Antibody Fv design against an acidic face of acyl carrier protein

The site on acyl carrier protein posed a problem of mixed chemistry. Glutamates and aspartates crowded along a helix and the loop after it, beside exposed aliphatic side chains. A binder had to cover the nonpolar surface while accommodating carboxylates, which are costly to pull out of water. All structures here were modeled, and the effects on binding are estimates that no experiment has checked.

Target sequence: MASQLDFKELQELSAEILGIDPEQVQMDKSFQRDLAADSLDLVELIAAIEDKYDVELPDEELEKMKTIADLWKFLEQKTAERLEA

Starting Fv: VH: DVQLQESGPSLVKPSQTLSLTCSVTGDLVRLKIWSWIRKFPGNRLEYMGYVDVRGDADYNPSLKSRISITRDTSKNQYYLDLNSVTTEDTATYYCANRRLKYWGQGTLVTVSA VL: DIVLTQSPATLSVTPGNSVSLSCRASQSVGFFLHWYQQKSHESPRLLIKFMFVLQSGIPSRFSGSGSGTDFTLSINSVETEDFGMYFCQQRLSDIRTFGGGTKLEIK

Here is the predicted structure of the unmutated complex.
């Protein structure tokens, strides 16, 4: 009905920006520790996520985002807000 | 592709309400957050405010309580009402998405007696 | 309110030369600083997001840099289509603010 989140799409986007294999992008992986993202990679990823999903990631939420699961949870929350409105 | 188009009067008299419409194609107004921006003579840009996915709005404090941003999701449109205008409200008015990536072409509104 | 101060107000350059445009924020905005170009009778065009992320379709002669409060837009080898207004915009607060603009004109 409304747009649905697809984890495979997030995997492919993240892998493209980070220069890694999509299969490495798993829920429990840390951006820095497990996926070797530096701070510039993360800014590039944030920009791509905002464009792909048409969301805005506020500074406070970005400081809390350490893993792929954290990003996924944020996207789920934003999708749910759109459906309830 | 998202397209936005402003419409409304080009001339408004002082003390009246300026009312503009933004028509959106290529996306759904009900699902996103939408903004109004204006550019004054002399090229200063001012972010006026936005309306969110719940239909709640937030406004630039400089406009105090003169501004209202609303939407009609059945028409896929959102609106700007600016009350009690003066000549200082003469500007080109733009609608845009929340992230200010997609902009309308702009509409010049002149406030003159 | 986060105030953005752009300098210079006007910058005259001969095509082929390089320029830098300055934007200073009244408080830190982190990397939440965007750059726009606006030519006469056109809507603003997003050039750079988040201080340095070049947008699709924007020539690589444009680049951005900075830190927290001091930001620079650089144009390497200015071309005639680059003349116009340039604005910085902070996205840290829900109510955005813009700098006053720099007019880039032919010398």
């Amino acid at each position: 009905m409304a747009s649905q989140l697809d984890f495979k799409e997030l995997q492919e986007l993240s892998a493209e920006i980070l220069g890694i294999d999509p299969e490495q992008v798993q829920m429990d992986k840390s951006f820095q520790r497990d996926l070797a993202a530096d701070s510039l990679d993360l800014v590039e990823l944030i920009a791509a996520i905002e464009d792909k999903y048409d969301v805005e990631l506020p500074d406070e939420e970005l400081e809390k985002m350490k893993t792929i699961a954290d990003l996924w949870k944020f996207l789920e929350q934003k999708t749910a807000e759109r459906l309830e409105a | 592709d998202v397209q936005l188009q402003e419409s409304g009067p080009s001339l408004v008299k002082p003390s009246q309400t300026l009312s503009l419409t933004c028509s959106v194609t290529g996306d759904l107004v009900r699902l996103k957050i939408w903004s109004w921006i204006r550019k004054f003579p002399g090229n200063r840009l001012e972010y006026m405010g936005y309306v969110d996915v719940r239909g709640d709005a937030d406004y630039n404090p400089s406009l105090k309580s003169r501004i209202s941003i609303t939407r009609d999701t059945s028409k896929n449109q959102y609106y700007l009402d600016l009350n009690s205008v003066t000549t200082e409200d003469t500007a080109t008015y733009y609608c845009a998405n929340r992230r200010l990536k997609y902009w309308g072409q702009g509409t010049l509104v002149t406030v003159s007696a | 309110d986060i105030v953005l101060t752009q300098s210079p107000a006007t910058l005259s350059v001969t095509p082929g030369n390089s320029v830098s445009l300055s934007c200073r924020a009244s408080q830190s905005v982190g990397f939440f600083l965007h750059w726009y170009q606006q030519k006469s009778h056109e809507s603003p065009r997003l050039l750079i997001k988040f201080m340095f992320v070049l947008q699709s379709g924007i020539p690589s002669r444009f680049s951005g840099s900075g830190s927290g409060t001091d930001f620079t837009l650089s144009i390497n080898s200015v071309e005639t289509e680059d003349f116009g207004m340039y604005f910085c915009q902070q996205r840290l607060s829900d109510i955005r603010t813009f700098g006053g603009g720099t007019k880039l004109e032919i010398k």

Residues are numbered sequentially along each chain, not by an antibody convention. Binder residues are labeled heavy or light, and those they contact belong to the target. In the starting model, light F31, F50, F52 and V53 covered the helical patch of target L40, V43, I46 and A47, while light F32 lay against D59 and L62. Basic side chains from both chains met target E50, D51, D54 and E56, and heavy CDR-H1 reached R82 near the C-terminus. Each variant was made from the best design so far and compared with it.

1. Heavy R99→Y was predicted to diminish binding. In CDR-H3, the arginine had formed salt bridges with target D51 and D54 and rested against E50 and D54. The variant could not be placed on the target with confidence, so the tyrosine's contacts were unknown. Removing a positive charge from among these carboxylates was a plausible cause, and arginine was retained.

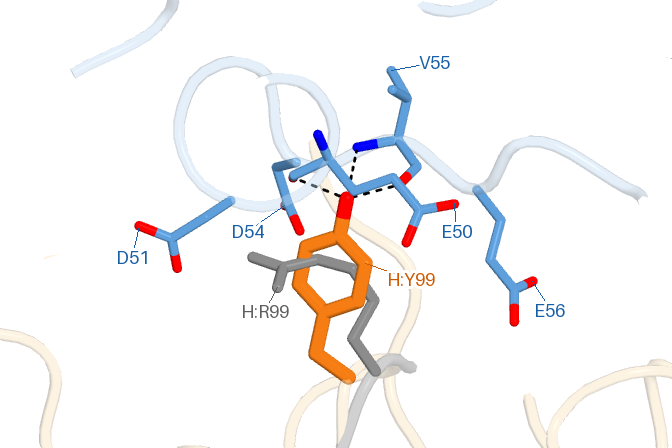
Heavy R99→Y near target E50, D51, D54, V55 and E56, with the old side chain in gray, the new one in orange and target residues in blue. Here and below, any dashes link polar atoms that lie close in one sampled model; only those that persist from model to model count as bonds in the text.

2. Light L92→V was predicted to be deleterious. This CDR-L3 leucine had lain against target D59, and the valine variant gave no reliable binding geometry. Valine is shorter and branches nearer the backbone, so it may have fitted that surface less well. Leucine stayed.

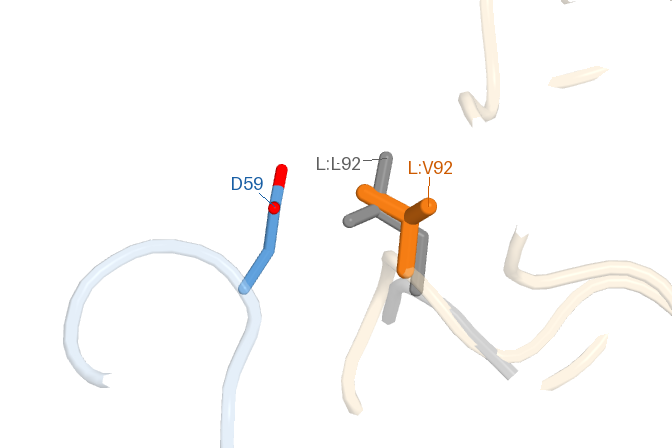
Light L92→V beside target D59.

3. Light R91→L was predicted to be harmful. From CDR-L3, the arginine had paired with target E50 and E56, leaned on E56 and donated a hydrogen bond to the backbone of L57. The variant's placement was uncertain, but a leucine side chain can make none of those polar interactions, which probably accounted for the loss. It was not kept.

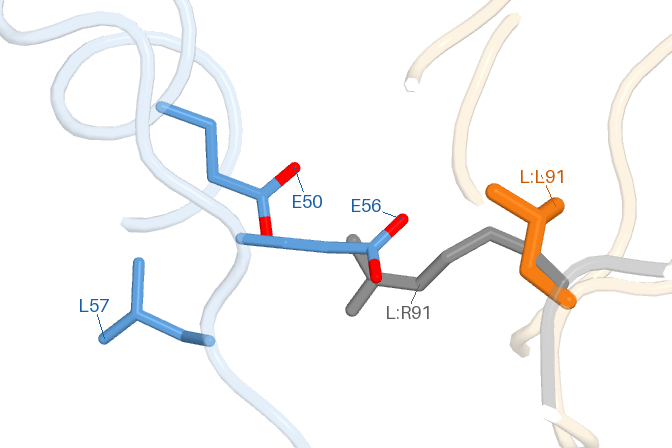
Light R91→L, superimposed on the earlier design's pose, with target E50, E56 and L57.

4. Heavy I33→S was predicted to boost binding greatly. Neither isoleucine nor serine at this CDR-H1 position touched the target consistently, so contacts did not explain the gain. A smaller, polar side chain may have altered how the loop sat, though that remained conjecture. The variant became the best design so far.

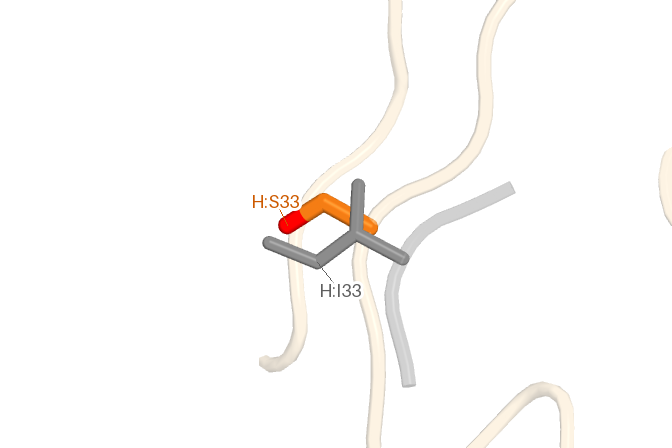
Heavy I33→S, with no target residue close enough to be drawn.

5. Heavy R99→D was predicted to be strongly deleterious. The arginine's salt bridges to target D51 and D54 disappeared, along with its packing against E50, D54 and E56. The aspartate instead sat close to the like-charged E50, and light K49, a framework residue, also lost its salt bridge to D51. Reversing the charge appeared to have turned attraction into repulsion, and the mutation was dropped.

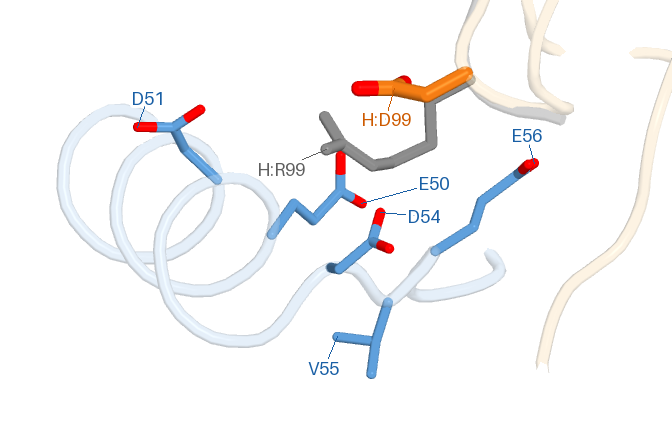
Heavy R99→D among target E50, D51, D54, V55 and E56.

6. Light R91→K was predicted to diminish binding sharply. No dependable pose emerged to show whether lysine preserved any of the arginine's links to target E50, E56 and the L57 backbone. Since the charge was unchanged, the position seemed to need something more, perhaps the reach and broad hydrogen-bonding edge of a guanidinium group. Arginine remained.

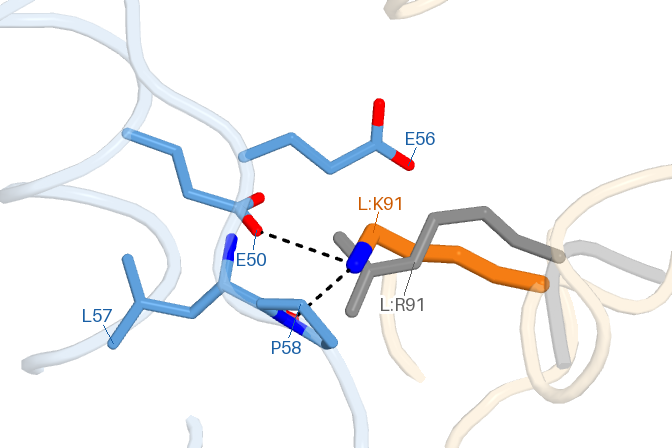
Light R91→K near target E50, E56, L57 and P58.

7. Heavy L31→Q was predicted to be beneficial. The CDR-H1 leucine had rested against target R82 and hydrogen-bonded to it through its own main chain. Glutamine preserved this arrangement and added a hydrogen bond to the backbone of R82. Its amide likely made better use of this polar spot than a hydrocarbon could. The mutation joined heavy I33→S in the best design so far.

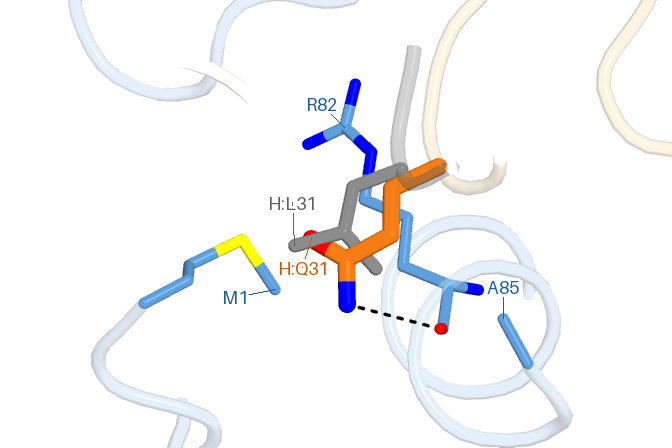
Heavy L31→Q with target M1, R82 and A85.

8. Light V53→D was predicted to be very harmful. The CDR-L2 valine had sat against target E44 and A47, and the variant's position on the target was left in doubt. An aspartate there would presumably have faced a glutamate and spoiled a nonpolar contact with the alanine. Valine was kept.

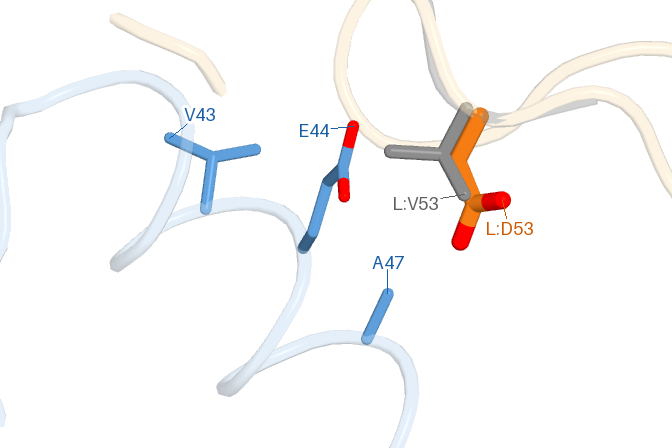
Light V53→D, laid onto the earlier design's pose, with target V43, E44 and A47.

9. Heavy K32→R/light R91→V was predicted to diminish binding severely. The CDR-H1 lysine had formed a salt bridge with target D54 and lain against D54 and the like-charged R82, while light R91 had engaged E50, E56 and L57. The variant yielded no trustworthy complex. The earlier substitutions at light 91 made the valine a reasonable suspect, but the effects could not be separated, and heavy K32→R was never tried alone. Neither mutation was carried forward.

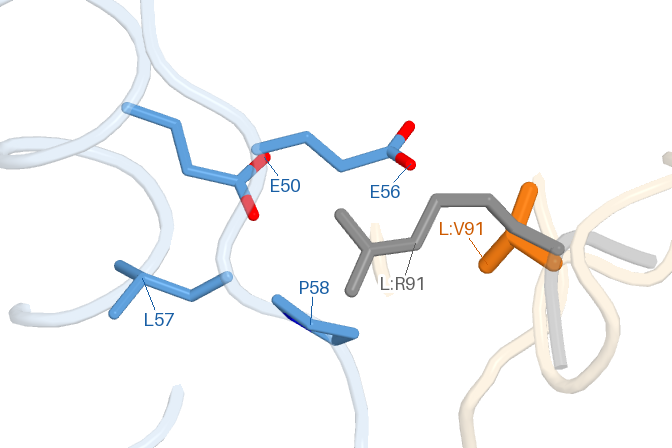
Light R91→V, with the variant overlaid on the earlier design's pose, near target E50, E56, L57 and P58.

10. Light L92→H was predicted to be harmful. Histidine only grazed target D59, where leucine had been in firm contact, and neighboring light R91 lost its salt bridge to E56. A new hydrogen bond from heavy R30 to the backbone of R82 evidently did not compensate. Together with the valine result, this suggested that leucine's shape suited the position, and it was retained.

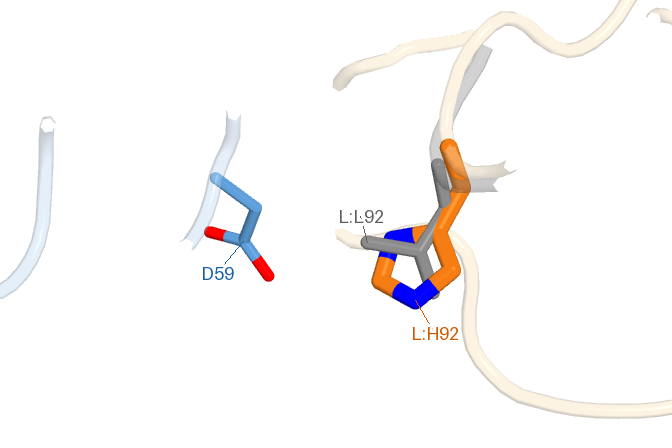
Light L92→H beside target D59.

11. Heavy R99→Y, now in the design carrying heavy S33 and Q31, was predicted to be highly deleterious. This time the tyrosine could be located, lying along target D54, V55 and E56. The salt bridges to D51 and D54 were gone, and light K49 no longer touched A47. Aromatic packing on the loop was apparently a poor exchange for charge pairing, and the variant was set aside.

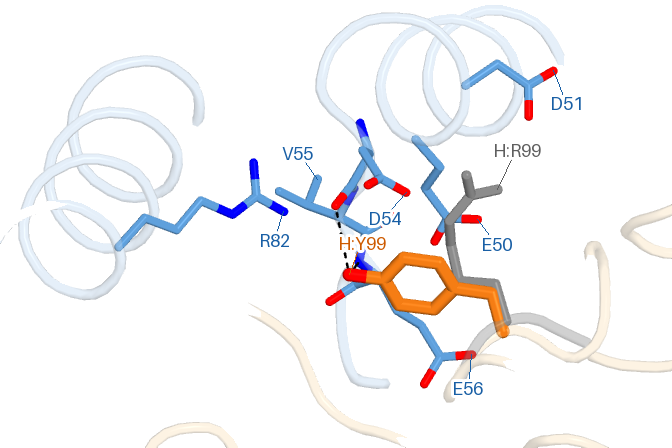
Heavy R99→Y with target E50, D51, D54, V55, E56 and R82.

12. Heavy Q31→Y was predicted to diminish binding. Tyrosine kept the main-chain hydrogen bond and the packing with target R82, and also reached M1, but it lost glutamine's hydrogen bond to the R82 backbone. Heavy K32 was no longer close to the like-charged R82, yet this brought no net benefit. As with leucine, the comparison suggested that the amide's bond mattered more than bulk. Glutamine stayed.

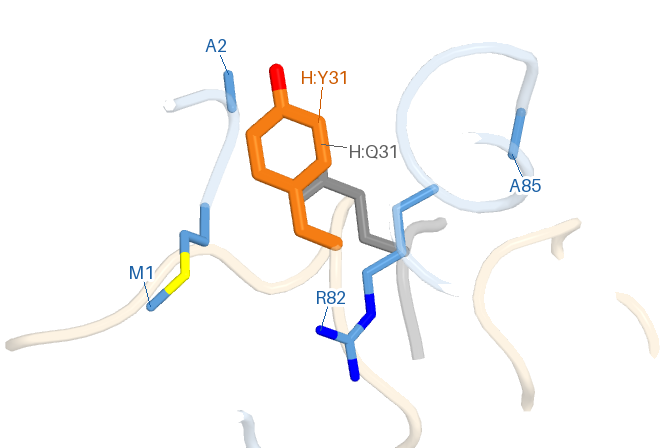
Heavy Q31→Y near target M1, A2, R82 and A85.

13. Heavy R99→N was predicted to be markedly harmful. Asparagine hydrogen-bonded to the backbone of target V55 but reproduced neither the arginine's salt bridges nor its packing, and light K49 again lost contact with A47. A short, neutral side chain seemed unable to serve the surrounding carboxylates, and it was discarded.

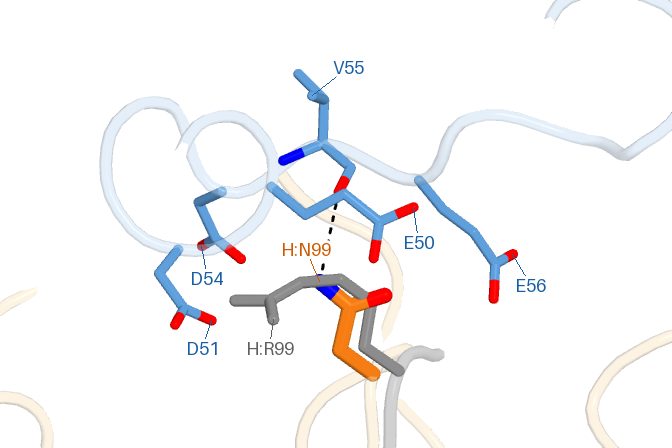
Heavy R99→N among target E50, D51, D54, V55 and E56.

14. Heavy R99→K was predicted to be deleterious, though less so than tyrosine or asparagine in the same background. Lysine held the salt bridge to target D54 and the contact with E56, and it hydrogen-bonded to the E50 backbone, but it did not pair with D51. Light V53 also lost contact with E44, and light R91 its salt bridge to E56. Positive charge probably did part of the job, with arginine better able to span D51 and D54. Arginine was kept.

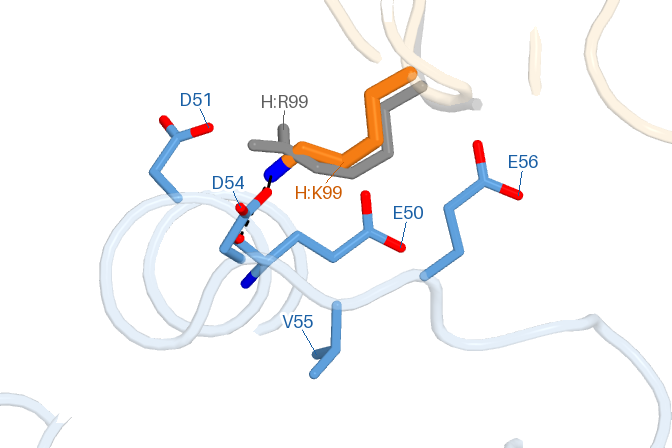
Heavy R99→K among target E50, D51, D54, V55 and E56.

15. Light R96→K was predicted to diminish binding substantially. The CDR-L3 arginine had formed a salt bridge with target E56, and the lysine variant could not be positioned with any certainty. The shorter side chain may have failed to reach the glutamate at a suitable angle. The mutation was not adopted.

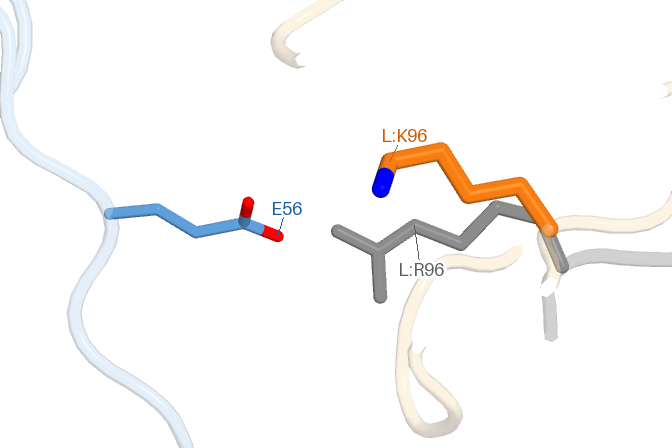
Light R96→K beside target E56.

16. Heavy R98→K/light Q55→E was predicted to be helpful. In CDR-H3, heavy R98 had paired with target E56 at the start but by now only brushed it, as did the lysine. In CDR-L2, light Q55 had made a glancing contact with D51, and the glutamate put a like charge near it. Light D94 came close to E56, another like-charge pairing, while light K49 and R91 lost salt bridges to E50 and E56, respectively. These changes did not explain the gain, and neither mutation could be credited alone. Both were kept.

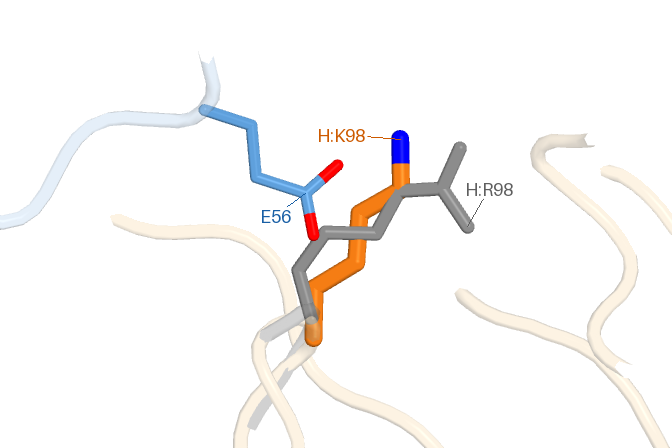
Heavy R98→K beside target E56.

The best design overall combined heavy L31→Q/I33→S/R98→K with light Q55→E. It had a confidently modeled interface and was predicted to bind far better than the starting Fv.

Final Fv: VH: DVQLQESGPSLVKPSQTLSLTCSVTGDLVRQKSWSWIRKFPGNRLEYMGYVDVRGDADYNPSLKSRISITRDTSKNQYYLDLNSVTTEDTATYYCANKRLKYWGQGTLVTVSA VL: DIVLTQSPATLSVTPGNSVSLSCRASQSVGFFLHWYQQKSHESPRLLIKFMFVLESGIPSRFSGSGSGTDFTLSINSVETEDFGMYFCQQRLSDIRTFGGGTKLEIK

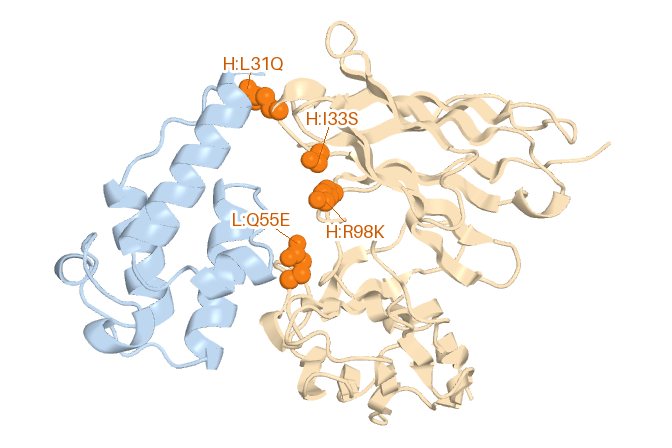
The whole final complex, with the target in pale blue, the binder in pale orange and side chains that differ from the start as orange spheres.

For this target, the predictions favored arginine at the core of the acidic site: heavy R99 against D51 and D54, light R91 against E50 and the L57 backbone, and light R96 against E56. Lysine was an inferior substitute at each. Heavy K32, heavy K101 and light K49 supplied further charge pairing, and light F31, F32, F50 and F52 covered the nonpolar surfaces, although none of these was varied alone. The models also preferred valine at light 53 over E44 and A47, leucine at light 92 against D59, and glutamine at heavy 31 to bond with the R82 backbone. Serine was strongly favored over isoleucine at heavy 33, without steady target contact. The changes to avoid, by these predictions, were replacing the core arginines, reshaping light L92 and putting aspartate at heavy 99 or light 53, although an acid was tolerated at light 55 alongside heavy K98.